A tryptophan, set between two asparagines in a loop, is the landmark of this site on phosphoglycerate mutase from Alphaproteobacteria. We alter a 63-residue minibinder against it, comparing each variant with the parent, the best design so far. Every structure and effect described here is computed, and none has been checked by experiment.

Target sequence: MIPLLLIRHGRTEWNAQKKLQGRRDIPLSSEGREILETCEIPEQFSHFHWRSSPLKRAEQTAQILGATDLVLDDRLIEMDWGKWEGYTIRELRAQYGSAMKDNEAKGLQMCPEGGESPADVQNRLLPFLQELKTPTIAVTHKGVIRAIKSLAYNWDMTDKSPVPFNWNAGHLFMIDELGRPHAEAVNIELDVA

Starting binder: MLSERRVADITRRYLYRHDPGLLREYIELSQQDGDGSLEDDPELFAEWRAKFPRVVEAALAAA

Computed backbone of the complex, before any changes:
């Protein structure tokens, strides 16, 4: 099995506004940088190879956390939120009413107009997981981490998540020979001070 | 004066070390309406803090 440590990018101005970012290339905010500068990767992962989503917020997060020889991997890019990008979930629910709630209830098949479903994200992640050969830290996005969590816990996103994730922590999975993730340790704090 | 976000971060790190059961509830509260985090929601953190003021005091003292 190959260890994979998943880390979500740091805070952006759009996180502060609760706006869906998706493929929009919003950089880290100054506050997001400051918080990350207090974080360290636990020593047990110091030999892990670094990958990140190509979006600025993920690459900047990896750089601040001390990534060396960082590889950008397009498969780690955030879920495409399509026409929902730039809006909050509350705005979308207010605008579309029951149609929005019906779409959200589809779980893995929820799909913004012009975007991806979580199932689409899982499909593009499978080659990444199957090709993994070395212990890896991947800096990525909530949509990608949720997609891997769904695979690991057999969670179809139609009900409450089986284990609450802190989106400011690291989540360690073991990837088997078929590319299937198994949760090893979740909610790992990145502050070692 | 520490920002509410910094107080929330310090508190979460304290719970990780000292009270994993309460940490779970802390994380779950932020996700009632979605995939939020109390560190990113100062109003919701303030409501949680009002229920657990001694925990926050202990966390700040330990920092």
């Amino acid at each position: 099995m190959i260890p994979l440590l998943l880390i979500r990018h740091g805070r952006t101005e759009w996180n502060a506004q609760k706006k869906l970012q998706g493929r929009r290339d919003i950089p880290l905010s100054s506050e997001g940088r400051e918080i990350l500068e207090t974080c360290e990767i636990p020593e047990q992962f110091s030999h892990f190879h670094w990958r990140s989503s190509p979006l600025k917020r993920a690459e900047q997060t990896a750089q601040i956390l001390g990534a060396t020889d960082l590889v950008l991997d397009d498969r780690l890019i955030e879920m495409d939120w399509g026409k929902w990008e730039g809006y909050t979930i509350r705005e979308l629910r207010a605008q579309y009413g029951s149609a929005m709630k019906d779409n959200e209830a589809k779980g893995l098949q929820m799909c913004p107009e012009g975007g991806e479903s979580p199932a689409d994200v899982q499909n593009r992640l499978l080659p990444f997981l199957q090709e993994l050969k070395t212990p890896t830290i991947a800096v990525t996005h909530k949509g990608v981490i949720r997609a891997i969590k769904s695979l690991a816990y057999n969670w179809d996103m139609t009900d409450k998540s089986p284990v609450p994730f802190n989106w400011n922590a690291g989540h360690l999975f073991m990837i088997d020979e078929l590319g299937r993730p198994h949760a090893e340790a979740v909610n790992i704090e990145l502050d070692v001070a | 004066m520490l920002s509410e976000r910094r107080v929330a971060d310090i508190t979460r790190r304290y719970l990780y070390r000292h009270d994993p059961g309460l940490l779970r509830e802390y994380i779950e509260l932020s996700q009632q309406d979605g995939d939020g985090s109390l560190e990113d929601d100062p109003e919701l953190f303030a409501e949680w803090r009002a229920k657990f003021p001694r925990v926050v005091e202990a966390a700040l003292a330990a920092a």

## Round 1: D40E

Our model estimates that D40E diminishes binding. The substitution lengthens an acidic side chain in a binder loop. Neither version has a reliable pose, so no contact explains the difference, and we keep Asp40.

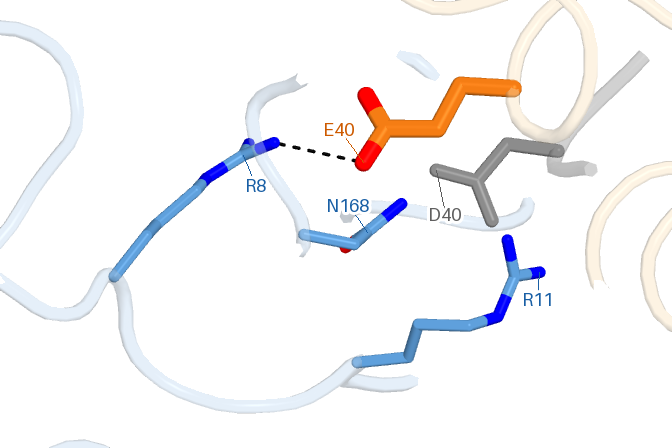
D40E near target Arg8, Arg11 and Asn168, with the old side chain gray, the new one orange and target residues blue. These views use one predicted model apiece and draw its polar contacts as dashes; some don't hold up in repeat predictions, and the text doesn't count them.

## Round 2: R6W

The predicted consequence of R6W is stronger binding. Where the parent has no dependable placement, Trp6 in the binder's first helix now rests against target Glu31, Glu34, Ile35 and Thr38. Its broad ring probably anchors the binder by covering the isoleucine and the nonpolar parts of its neighbors. This variant becomes the parent.

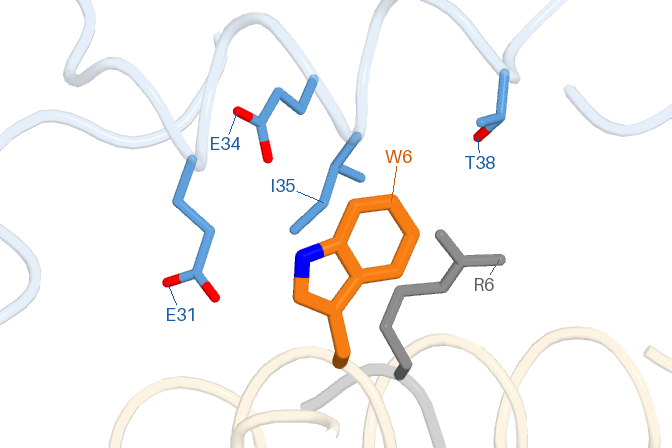
R6W beside target Glu31, Glu34, Ile35 and Thr38.

## Round 3: R5S, Q31N and Q32R

Together, R5S, Q31N and Q32R greatly increase the binder's predicted affinity. In the first helix, Ser5 removes a positive charge that sat close to target Arg11, likely relieving repulsion. In the second, Asn31 keeps the glutamine's packing on target Pro164 and hydrogen bond to the Phe165 backbone, and adds a hydrogen bond to Trp167. Loop position 32 makes no lasting target contact before or after.

Elsewhere, binder Ile27 and Ser37 gain contacts with target Phe165 and Asn168, respectively, while binder Arg12, Tyr16 and Glu28 lose some packing. The credit cannot be divided, and all three substitutions go forward.

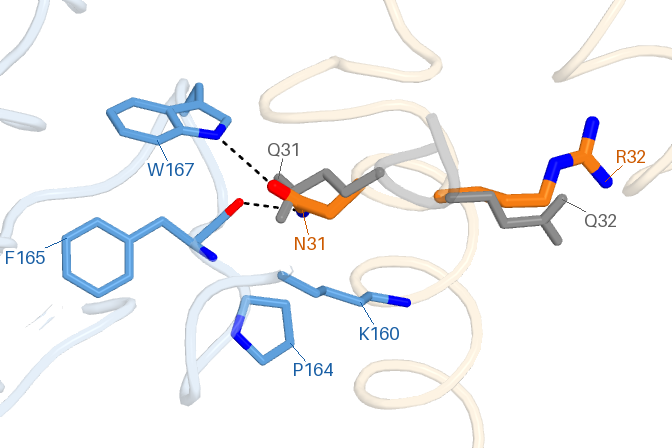
Q31N and Q32R with target Lys160, Pro164, Phe165 and Trp167.

## Round 4: E28K

We estimate that E28K sharply diminishes binding. Glu28, in the binder's second helix, only grazes target Pro164, yet the lysine variant has no reliable pose. So light a contact does not explain the loss, though the charge reversal may matter. The parent stays.

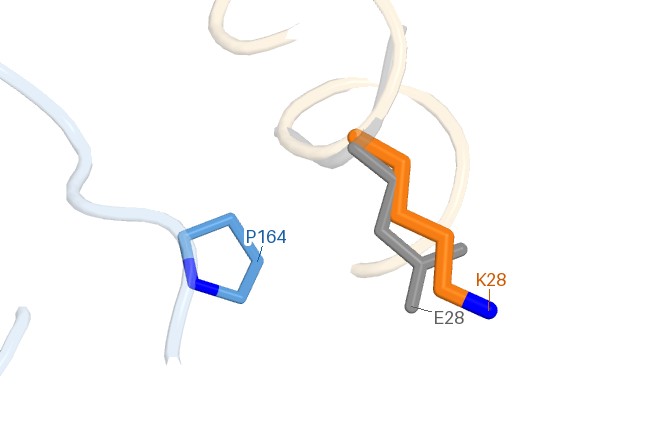
E28K near target Pro164, overlaid on the parent's pose.

## Round 5: R12D

For R12D, the computed consequence is much weaker binding. Arg12 in the binder's first helix lies against target Glu189 and forms a salt bridge with it. Aspartate presumably turns that attraction into repulsion, and the model no longer places the binder with confidence. We retain Arg12.

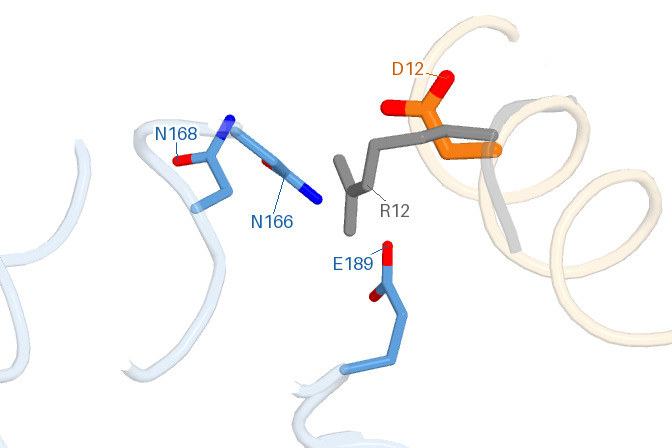
R12D overlaid on the parent's pose, with target Asn166, Asn168 and Glu189.

## Round 6: D35A and D41F

Within the binder's loop, D35A and D41F together decrease predicted affinity. Asp35 forms a salt bridge with target Arg146, packs against it and Trp167, and hydrogen-bonds to Lys142 through its own backbone. Ala35 merely brushes Lys142. Phe41 still touches target Lys18 but cannot keep the aspartate's salt bridge, which binder Glu43 takes up. Either lost charge could be responsible, and both substitutions are dropped.

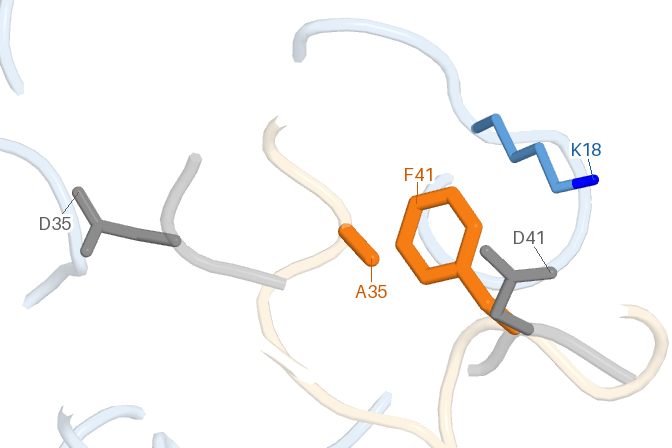
D35A and D41F with target Lys18, the parent overlaid on the variant's pose.

## Round 7: E28K, G36L and E39R

The model estimates that E28K, G36L and E39R together greatly diminish binding. No reliable pose remains. In the parent's loop, Gly36 lightly touches target Lys142 and Trp167, while Glu39 lies against target Arg11 and hydrogen-bonds to Asn168. Leucine might crowd the former spot and arginine be repelled at the latter, but E28K alone already causes a large predicted loss. None is kept.

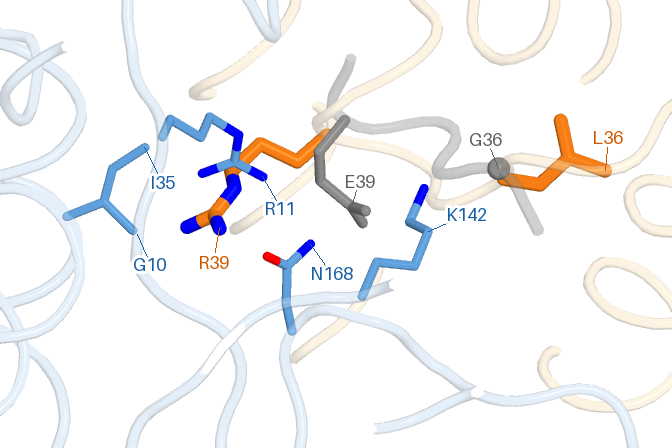
E39R and G36L overlaid on the parent's pose, near target Arg11, Lys142 and Asn168.

## Round 8: G36A

The modelled consequence of G36A is weakened binding. Alanine loses the glycine's faint contacts with target Lys142 and Trp167, although binder Glu28 packs more fully on target Pro164. The loop may need a backbone shape that glycine adopts most easily, so Gly36 remains.

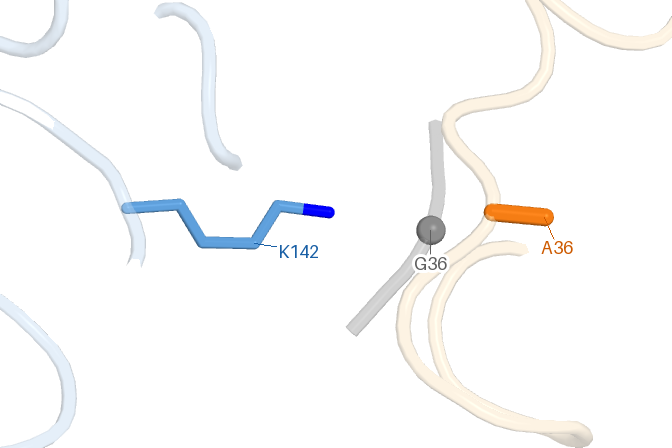
G36A next to target Lys142.

## Round 9: D9E and N31Q

Combining D9E with N31Q lowers the binder's expected affinity. Glu9, in the first helix, reaches target Ile35 better than aspartate does. Gln31 still packs against target Pro164 but loses the hydrogen bonds to Phe165 and Trp167. Binder Asp35 gains bonds to that tryptophan, while Trp6 loses contact with target Thr38. As in round 3, the design with asparagine fares better, though neither round isolates it. The parent is unchanged.

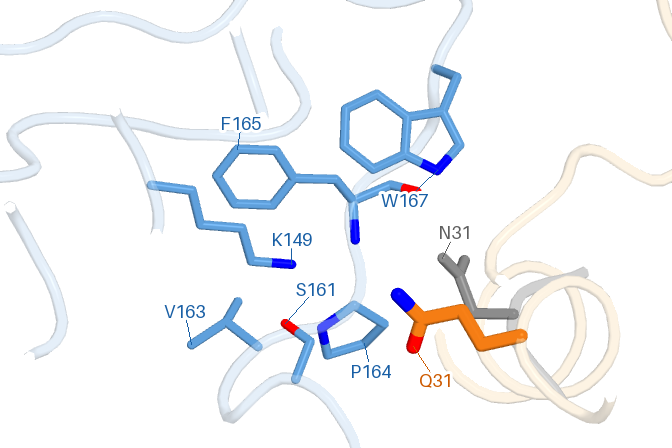
N31Q with target Lys149, Pro164, Phe165 and Trp167.

## Round 10: R32D

By our model's estimate, R32D diminishes binding substantially. Neither side chain holds a steady target contact, but nearby binder Asp35 loses its salt bridge to target Arg146 and its packing on Trp167. Another negative charge may rearrange this already acidic loop, and new contacts from binder Glu28 and Gly34 apparently do not compensate. Arg32 stays.

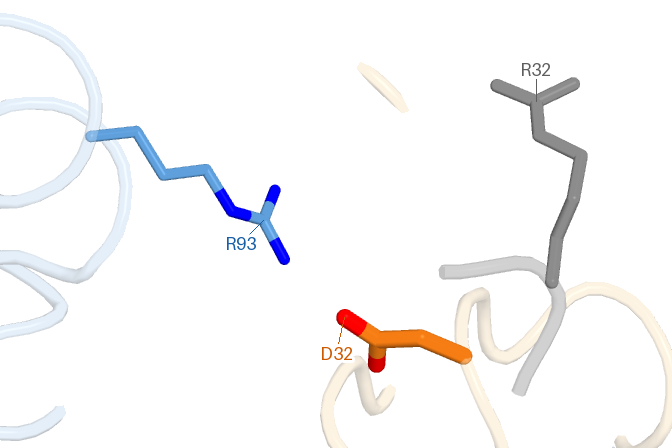
R32D with target Arg93, the parent overlaid on the variant's pose.

## Round 11: S37Y

The predicted consequence of S37Y is far weaker binding. Ser37 in the binder's loop hydrogen-bonds to target Asn168, whereas tyrosine packs against target Trp81 and Met110 instead. The ring is probably too large for the serine's niche, and its new packing seems a poor exchange. We keep serine.

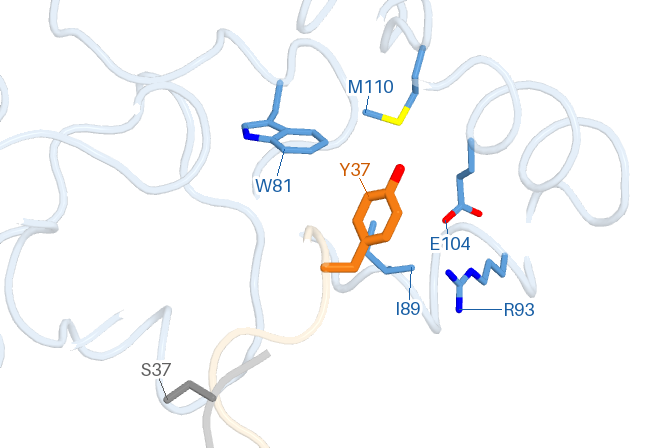
S37Y with target Trp81, Ile89 and Met110, the parent overlaid on the variant's pose.

## Round 12: E4P

The E4P substitution increases the binder's computed affinity. Neither residue makes a persistent target contact, so the effect looks indirect. Position 4 begins the first helix, where proline often fits well and may steady the turn leading to Trp6. This variant is the new parent.

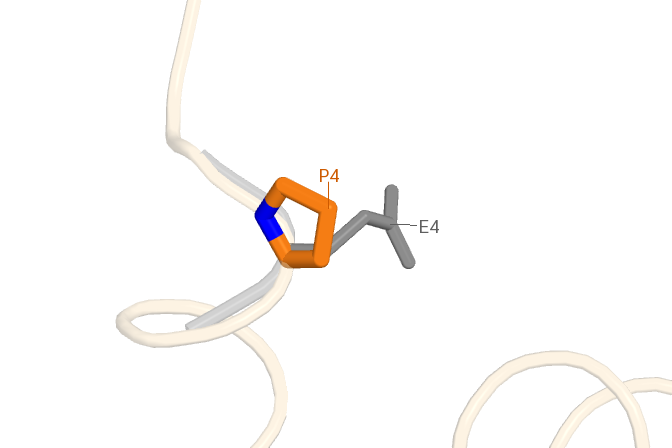
E4P, with no target residue close enough to draw.

## Round 13: R13K, E28D and D35A

We estimate that R13K, E28D and D35A jointly diminish binding. In the first helix, Lys13 keeps a hydrogen bond to target Thr38 and packing on Asp191, but loses arginine's bond to the Thr38 backbone and salt bridge with Asp191. Asp28 grazes target Pro164 just as glutamate does. Ala35 retains its backbone bond to target Lys142 while giving up Arg146 and Trp167. The lost polar contacts are plausible causes, and we discard all three substitutions.

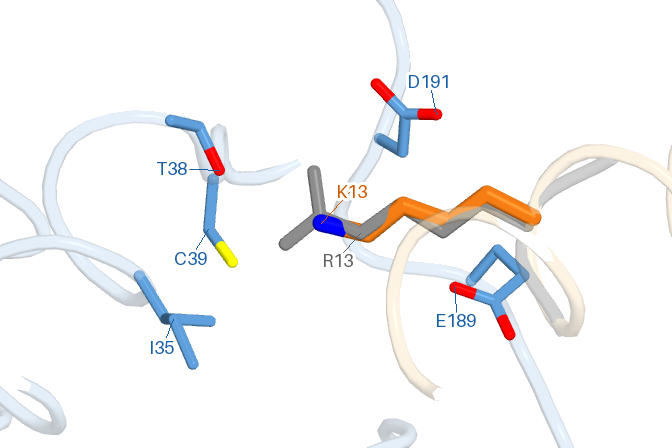
R13K among target Thr38, Glu189 and Asp191.

## Round 14: V7I and L29F

For V7I with L29F, the modelled consequence is strengthened binding. Neither position, one in each of the first two helices, touches the target steadily before or after. Binder Asp35, however, gains a salt bridge with target Lys149. The larger hydrophobic side chains may adjust the binder's own packing, though the contacts cannot establish this. Both join the parent.

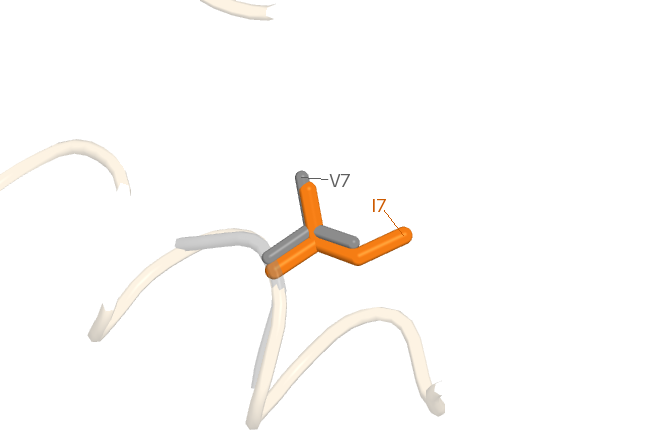
V7I, with no target residue within drawing range.

## Round 15: G36A

In the updated parent, G36A decreases predicted affinity. This time alanine preserves the light contacts with target Lys142, Phe165 and Trp167. Binder Asp35 and Ser37 gain contacts with Trp167, but Asn31 loses its hydrogen bond to it and Ile27 loses its packing on Phe165. Both alanine rounds fit the idea that the loop's shape depends on glycine, which we keep.

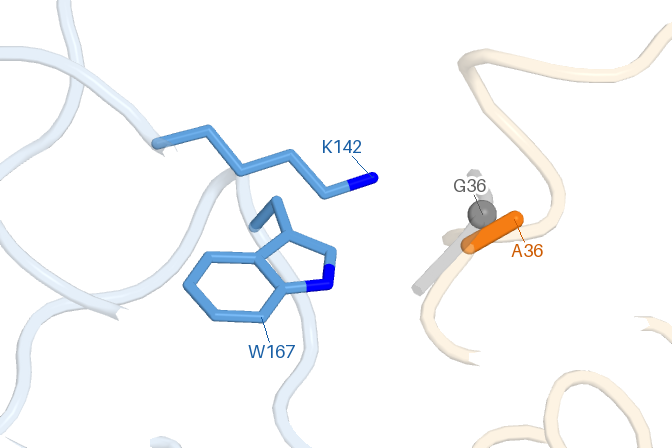
G36A beside target Lys142 and Trp167.

## Round 16: R13A

Our model estimates that R13A greatly diminishes binding. Binder Arg13 hydrogen-bonds to the side chain and backbone of target Thr38 and lies against Asp191. Alanine has neither the reach nor the side-chain donors for this, and no dependable pose remains. With round 13, this suggests that arginine's long, branched, polar tip suits the site. The parent stands.

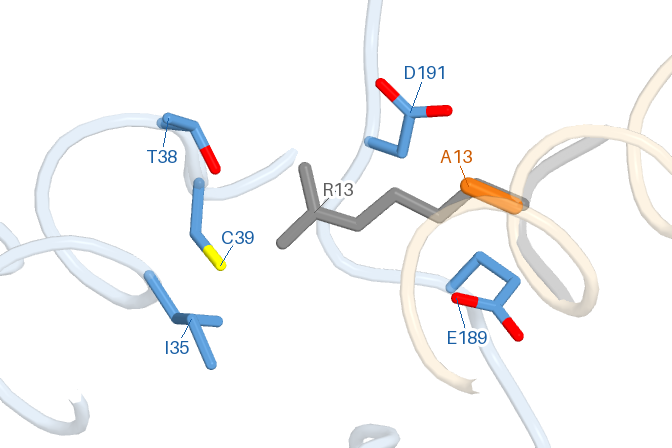
R13A overlaid on the parent's pose, with target Thr38, Glu189 and Asp191.

## What this target wants

The best design is the round 14 variant, carrying E4P, R5S, R6W, V7I, L29F, Q31N and Q32R. It has a confidently modelled interface and is predicted to bind far better than the start.

Final binder: MLSPSWIADITRRYLYRHDPGLLREYIEFSNRDGDGSLEDDPELFAEWRAKFPRVVEAALAAA

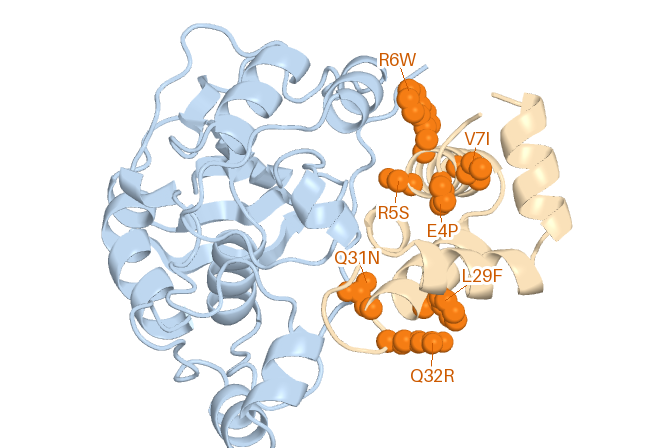
The final complex, with the target pale blue, the binder pale orange and side chains that differ from the start as orange spheres.

On the binder's first helix, the predictions favor a large aromatic at position 6 over target Ile35, and a small, neutral residue at 5 beside target Arg11. Arginines at 12, 13 and 17 meet target Glu189, Thr38 and Asp191. On the second helix, hydrophobic Ile27 and the short amide of Asn31 fit the target loop from Pro164 to Trp167.

In the binder's loop, the predictions favor acids and small residues. Asp35 pairs with target Arg146 and Lys149, Asp40 with Arg8 and Arg11, and Asp41 with Lys18. Gly36 likely shapes the loop, while Ser37 and Glu39 hydrogen-bond to target Asn168.

The models disfavor charge reversals at binder positions 12, 28 and 32, trimming Arg13 to alanine, and added bulk at 36 or 37. Positions with no steady target contact deserve attention too: proline at 4 and the larger hydrophobic pair at 7 and 29 improve predicted binding.